The starting design is a 71-residue minibinder that lays two helices against TsaE, a tRNA threonylcarbamoyladenosine biosynthesis protein from a Bdellovibrionales bacterium.

Target sequence: MSGPKIIENLDQYREWVQQVLVPSLSDREVLLLTGPVGVGKTQLVRYLVEALGAHEACSPSFAIHNCYEVIDRRIDHVDLYRLEDEQDLESTGFWDFFLEPRGLIIIEWAERLDSDYLPPGWTLRQVDLAFIDEGQESQRRSVNLLELRPRSN

Starting design: PSPERRRKFKRAIHVLRAFVKLFKIAREEGDYEEAAATLESLIRILRRAMKASGSPEDIREIMEVLRELAQ

Modelled complex:
Amino acid sequence: MSGPKIIENLDQYREWVQQVLVPSLSDREVLLLTGPVGVGKTQLVRYLVEALGAHEACSPSFAIHNCYEVIDRRIDHVDLYRLEDEQDLESTGFWDFFLEPRGLIIIEWAERLDSDYLPPGWTLRQVDLAFIDEGQESQRRSVNLLELRPRSN
Amino acid sequence: PSPERRRKFKRAIHVLRAFVKLFKIAREEGDYEEAAATLESLIRILRRAMKASGSPEDIREIMEVLRELAQ
Repeated sequence: MSGPKIIENLDQYREWVQQVLVPSLSDREVLLLTGPVGVGKTQLVRYLVEALGAHEACSPSFAIHNCYEVIDRRIDHVDLYRLEDEQDLESTGFWDFFLEPRGLIIIEWAERLDSDYLPPGWTLRQVDLAFIDEGQESQRRSVNLLELRPRSN
Repeated sequence: PSPERRRKFKRAIHVLRAFVKLFKIAREEGDYEEAAATLESLIRILRRAMKASGSPEDIREIMEVLRELAQ
């Protein structure tokens, strides 16, 4: 992976997801999405689901979890921004996501969890998004894809 | 024990149970490197659960996890 990529518009963002992020996904991957509110974390998830050809697989029955399926894996998207009740996390079955032999787990606001609780059998990567022109209503972002921890051998 | 301590204990127990399942799957599949890494993580999380325990019921819950691990 080269350094941060400058994203000028939504078409470039979609293209980055399709040509960079998706081809580099491992069979068991956790993606941590970081960046300020409004930077595009949820839009990244929409483009990722689109690029994988996934479809919504369960009714959103809890405020913090969406799930999707593609032929060979389940995709679980969890947004921890509004996690105020431990019951909500446990009710989603969050810890059971890691039991799947293949999967993609996408976590927004992952700093709400202790990283030691993320099982070692999953590759851990971060997509860090930032506004380039702070204090302006710029459409430009930087996106940086970082490997934090390879899956255990 | 404080409400914060109770929450820490309950979270640690749920994570421990998940890691026991992961360990058993790795062991049954012969993936002994993953099994060893999972067990190392279990030990760290067990330490946290023990620190957060505050009652005989908490100790019994830890014992149940350890019995399941040993199966």

The binder's first helix sets V15, A18, F19 and L22 against a largely hydrophobic patch made of target W95, F98, L99, Y117 and P119, while R11 and H14 reach target E86 and E90. On the second helix, A37 rests on target P120, I45 touches target Y117, and R48 forms salt bridges with target D114 and D116.

Every structure and binding outcome here is computed, and nothing has been measured. Each variant is made from the best design so far and compared with it.

## Leucine at 18

How does A18L affect binding? Favorably, the prediction says. The first-helix alanine touches only target W95, whereas leucine also reaches F98, L99 and P119, and binder R11 picks up W95 too. The larger side chain probably fills spare room in the hydrophobic patch. A18L is carried forward.

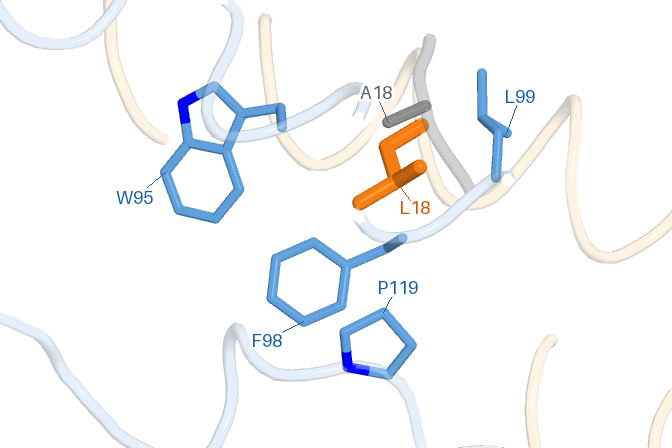
A18L beside target W95, F98, L99 and P119, with the old side chain in gray, the new one in orange and target residues in blue. These views use one predicted model apiece and draw its polar contacts as dashes; the discussion ignores those that don't recur across predictions.

## Isoleucine at 50

True or false: M50I costs the binder some binding. False; predicted binding stays about the same. Neither side chain makes steady contact with the target from this second-helix position, so a neutral result makes sense. M50 stays.

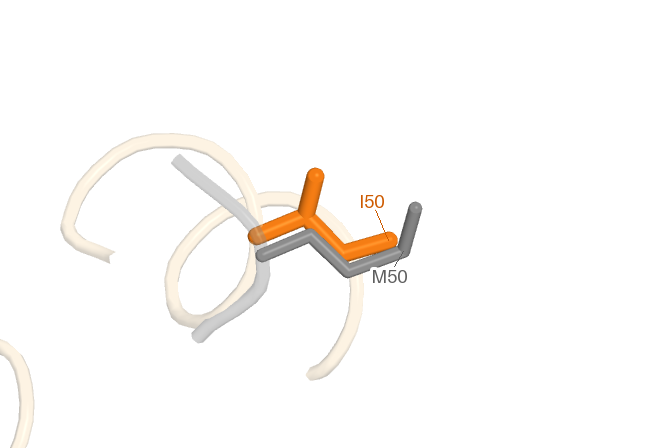
M50I, with no target residue close enough to be drawn.

## Tryptophan at 18

Is L18W expected to raise or lower affinity? It is expected to lower it sharply. Leucine nestles among target W95, F98, L99 and P119, but with tryptophan the binder has no reliable placement. The site apparently has room for more than alanine, though not for a rigid double ring. L18 stays.

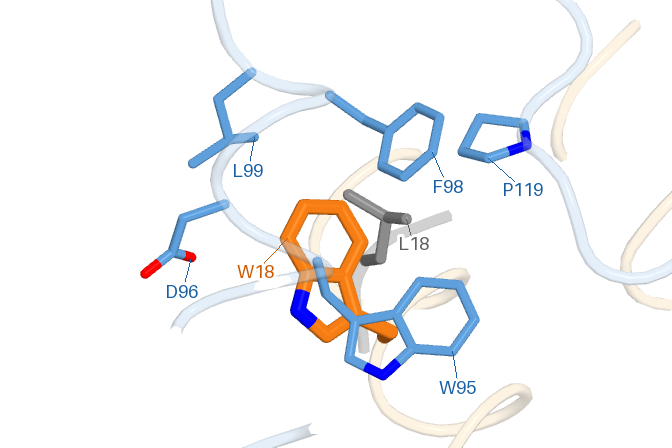
L18W with target W95, D96, F98, L99 and P119.

## Phenylalanine at 22

Does L22F change how well the binder holds on? It seems to: predicted binding falls steeply. L22, one turn along from L18, lies against target L99 and P119. With phenylalanine the arrangement of the complex becomes uncertain, suggesting that a flat ring fits poorly here despite being hydrophobic. Leucine is kept.

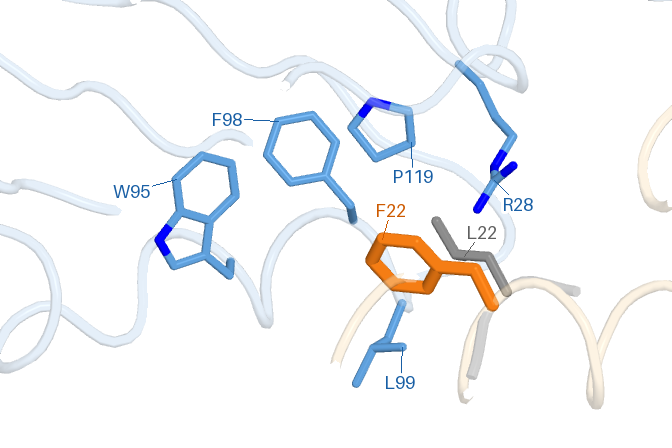
L22F with target R28, W95, F98, L99 and P119.

## Tyrosine at 11, alanine at 41

What is the impact of R11Y and S41A together? Negligible, the prediction suggests. Tyrosine keeps contact with target Y117 and adds L89, but gives up arginine's contact with W95, its salt bridge to E86 and its hydrogen bond to the R112 backbone. On the second helix, alanine settles against target P120, which serine only grazes.

Binder H14 gains target W95, and binder F19 trades target Y117 and P120 for L118. Gains and losses may cancel, though the substitutions cannot be judged separately. Neither is kept.

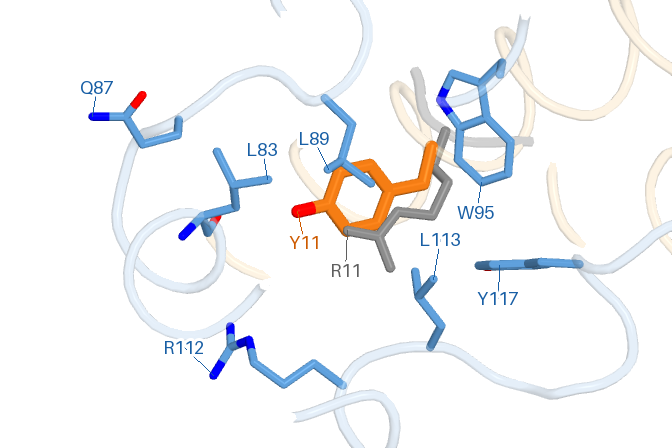
R11Y with nearby target residues, including L89, W95, R112 and Y117.

## Methionine at 34

True or false: E34M weakens binding. False; modelled binding is retained. This second-helix glutamate forms a salt bridge with target R28, while methionine lies against target P120 and G121. The new packing plausibly makes up for the lost charge pair. E34 stays.

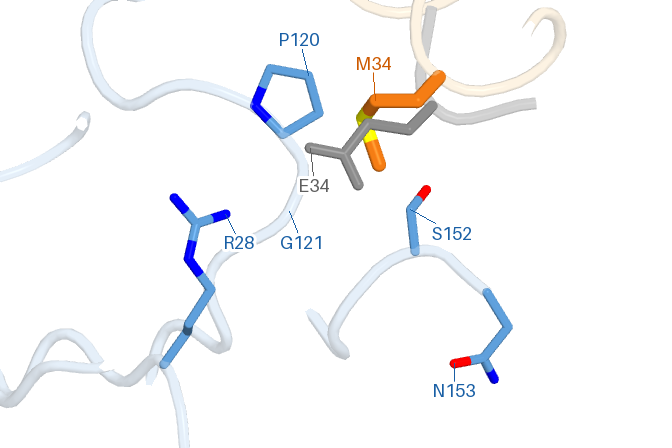
E34M with target R28, P120, G121, S152 and N153.

## Methionine at 22

Should L22M enhance or reduce affinity? It is expected to reduce it. Methionine keeps leucine's contact with target P119 but loses L99, and binder F19 comes away from target Y117 and P120. Alongside the phenylalanine result, this suggests that leucine's compact, branched shape matters. L22 stays.

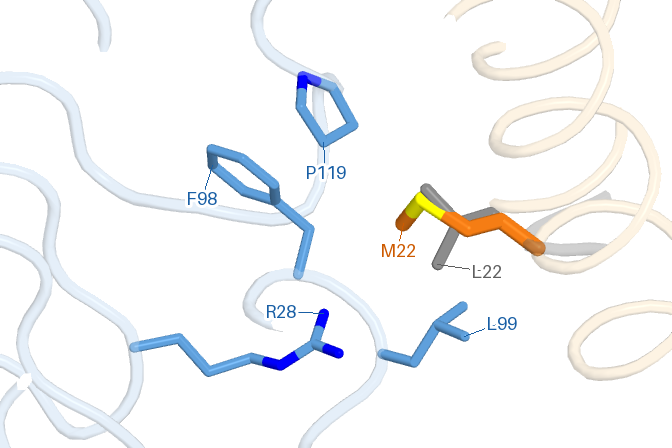
L22M with target R28, F98, L99 and P119.

## Isoleucine at 37

Does A37I make a difference to binding? It seems to: predicted binding improves. Alanine touches only target P120, while isoleucine keeps that contact and extends to S152. A proline ring offers a nonpolar surface, and the larger side chain probably covers it more fully. A37I joins A18L.

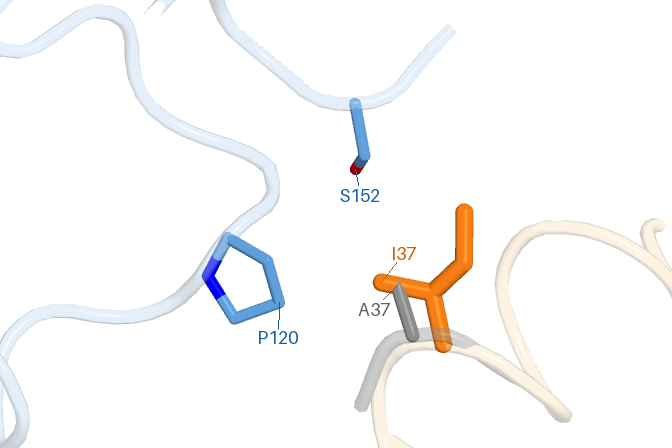
A37I with target P120 and S152.

## Methionine at 11, arginine at 14

How do R11M and H14R together affect binding? Positively, according to the prediction. Methionine gives up arginine's polar links to target E86 and the R112 backbone, keeps W95 and Y117, and adds L113. At 14, histidine's hydrogen bond to target E90 gives way to salt bridges with E90 and D96, plus packing against W95.

The pair puts a hydrophobic chain among nonpolar neighbors and a positive charge between acids. Either or both could account for the gain, and both are carried forward.

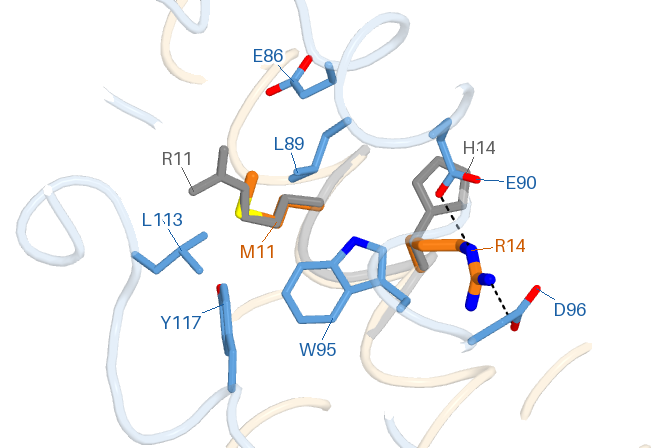
R11M and H14R with target residues including E86, E90, W95, D96, L113 and Y117.

## Glutamine at 22, valine at 45

True or false: L22Q with I45V sacrifices binding. True, and the predicted loss is large. Glutamine still touches target P119 and forms a hydrogen bond to the F98 backbone, but loses L99. Valine, though shorter than isoleucine, still meets target Y117. Binder F19 loses target P120.

A polar amide in a hydrophobic patch is a plausible cause, but the valine may share the blame. Neither substitution is kept.

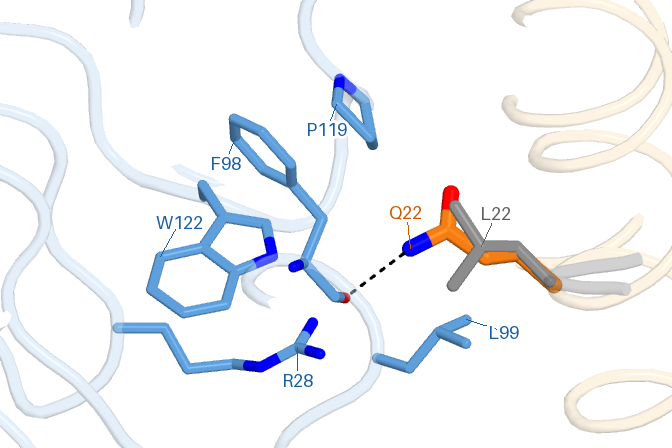
L22Q with target R28, F98, L99, P119 and W122.

## Tyrosine at 34

Is E34Y likely to strengthen or weaken binding? It is predicted to weaken it. In the best design so far, E34 now forms a hydrogen bond with target S152. Tyrosine exchanges this for packing against target P120, G121 and N153. Methionine was tolerated in an earlier design, so the ring's bulk may matter more than the lost charge. E34 stays.

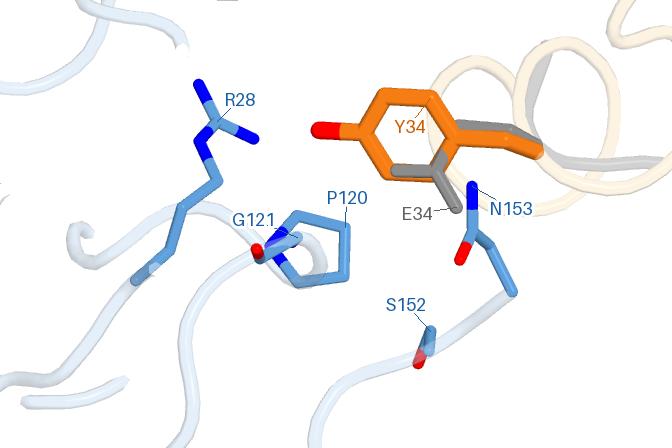
E34Y with target R28, P120, G121, S152 and N153.

## Valine at 38

Does T38V affect binding? It doesn't appear to in the prediction. Threonine and valine are similar in shape, and both only brush target P120 from the second helix. Replacing a hydroxyl with a methyl probably buries little extra surface. T38 stays.

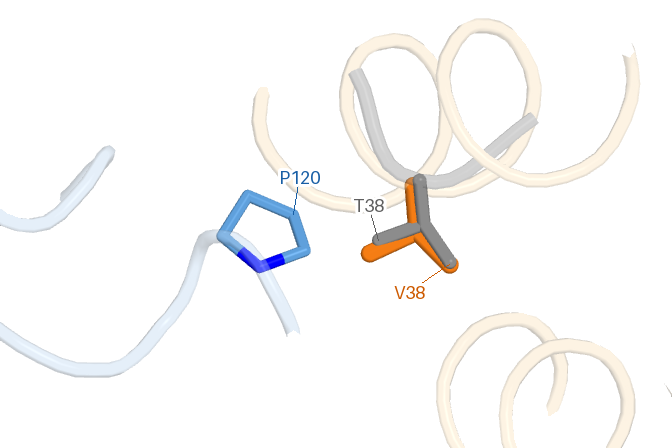
T38V with target P120.

## Tryptophan at 48

What does R48W do to binding? It is predicted to do severe harm. Arginine pairs with target D114 and D116 and leans on Y117, whereas the tryptophan variant cannot be placed with confidence. A bulky, uncharged ring cannot form those salt bridges and may also crowd the site. R48 stays.

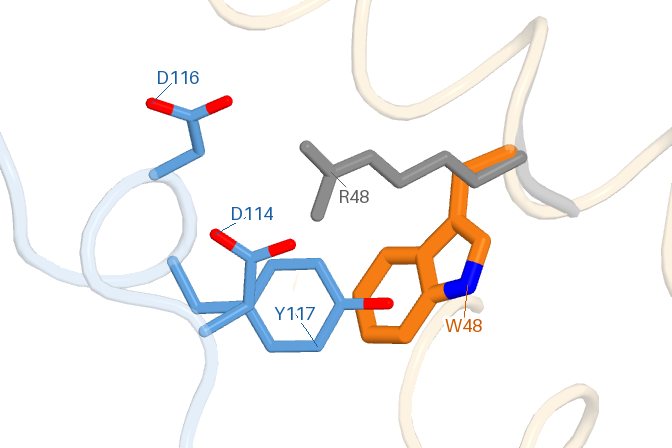
R48W laid onto the earlier design's pose, with target D114, D116 and Y117.

## Leucine at 11

True or false: M11L gives up some binding. False; computed binding holds about steady. Leucine loses methionine's contact with target L113 but still packs against W95 and Y117, which suggests that L113 is dispensable for this side chain. M11 stays.

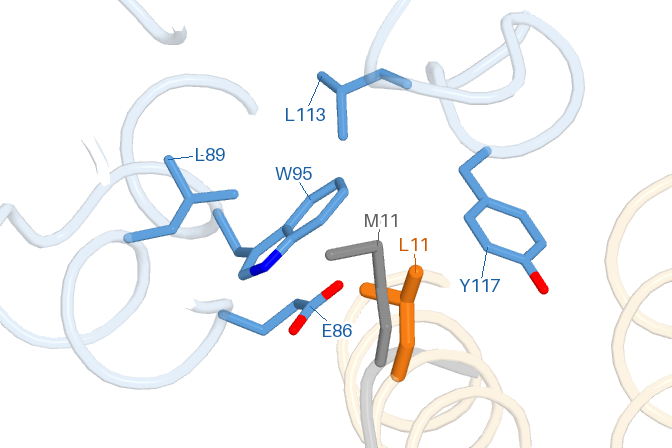
M11L with target E86, L89, W95, L113 and Y117.

## Tryptophan at 34

Would E34W raise or lower affinity? It is expected to lower it. Tryptophan rests against target R28 and gives up glutamate's hydrogen bond to S152. As with tyrosine, a large ring seems a poor exchange for a flexible side chain here. E34 is kept.

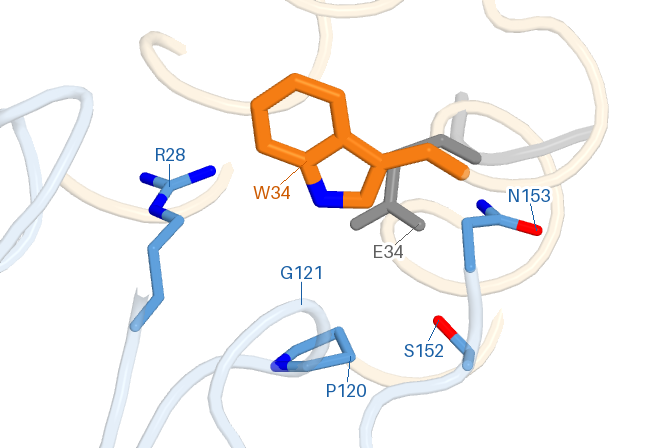
E34W with target R28, P120, G121, S152 and N153.

## Phenylalanine at 15

Does V15F alter binding? It seems to: predicted binding weakens. Phenylalanine keeps valine's contacts with target W95 and Y117 and adds L118, but its neighbors on the first helix suffer. Binder R7 loses target E86, M11 loses target Y117, and R14 loses its salt bridge to target D96. The ring may be nudging the helix out of position. V15 stays.

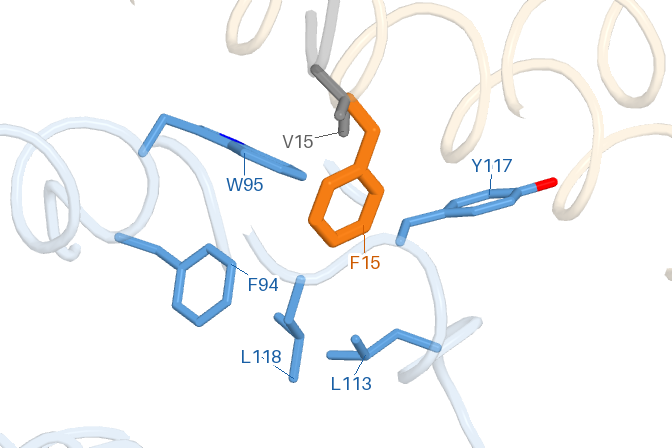
V15F with target F94, W95, L113, Y117 and L118.

## Lysine at 48

How does R48K affect binding? For the better, the prediction indicates. Lysine keeps arginine's salt bridges to target D114 and D116 and its contact with Y117, and now also packs against D114. Elsewhere, binder L18 loses target P119. The shorter cation may sit more comfortably between the aspartates, though these small shifts don't fully explain the gain. R48K is kept.

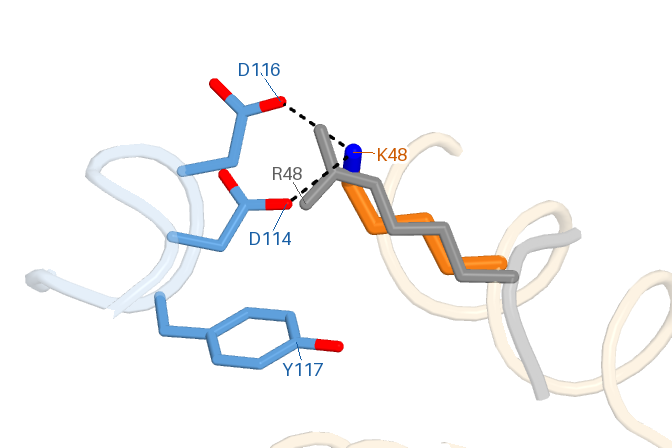
R48K with target D114, D116 and Y117.

## The final design

The best design overall carries R11M, H14R, A18L, A37I and R48K. It is predicted to bind far better than the starting design, with a confidently modelled interface.

Final sequence: PSPERRRKFKMAIRVLRLFVKLFKIAREEGDYEEAAITLESLIRILRKAMKASGSPEDIREIMEVLRELAQ

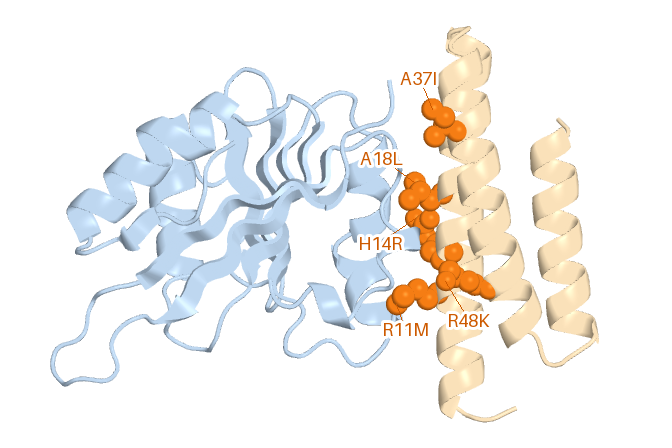
The final complex, with the target in pale blue, the binder in pale orange and the side chains that differ from the start as orange spheres.

## What this target wants

The predictions favor medium-sized aliphatic side chains against the target's W95, F98, L99, Y117 and P119 patch: methionine or leucine at binder position 11, valine at 15, and leucine at 18 and 22. Binder F19 and I45 complete the packing around target Y117, though neither is varied alone. Isoleucine at 37 suits target P120 and S152.

Around that core, the predictions favor positive charges facing the target's acids: arginine at 14 for E90 and D96, tested only together with R11M, and lysine at 48 for D114 and D116. Glutamate is a sound choice at 34, where methionine is also tolerated, and the conservative swaps at 38 and 50 change little.

The main thing to avoid is added aromatic bulk at 15, 18, 22, 34 or 48, which lowers predicted binding even where the ring makes new contacts. Position 22 looks especially particular, since every variant that replaces its leucine fares worse.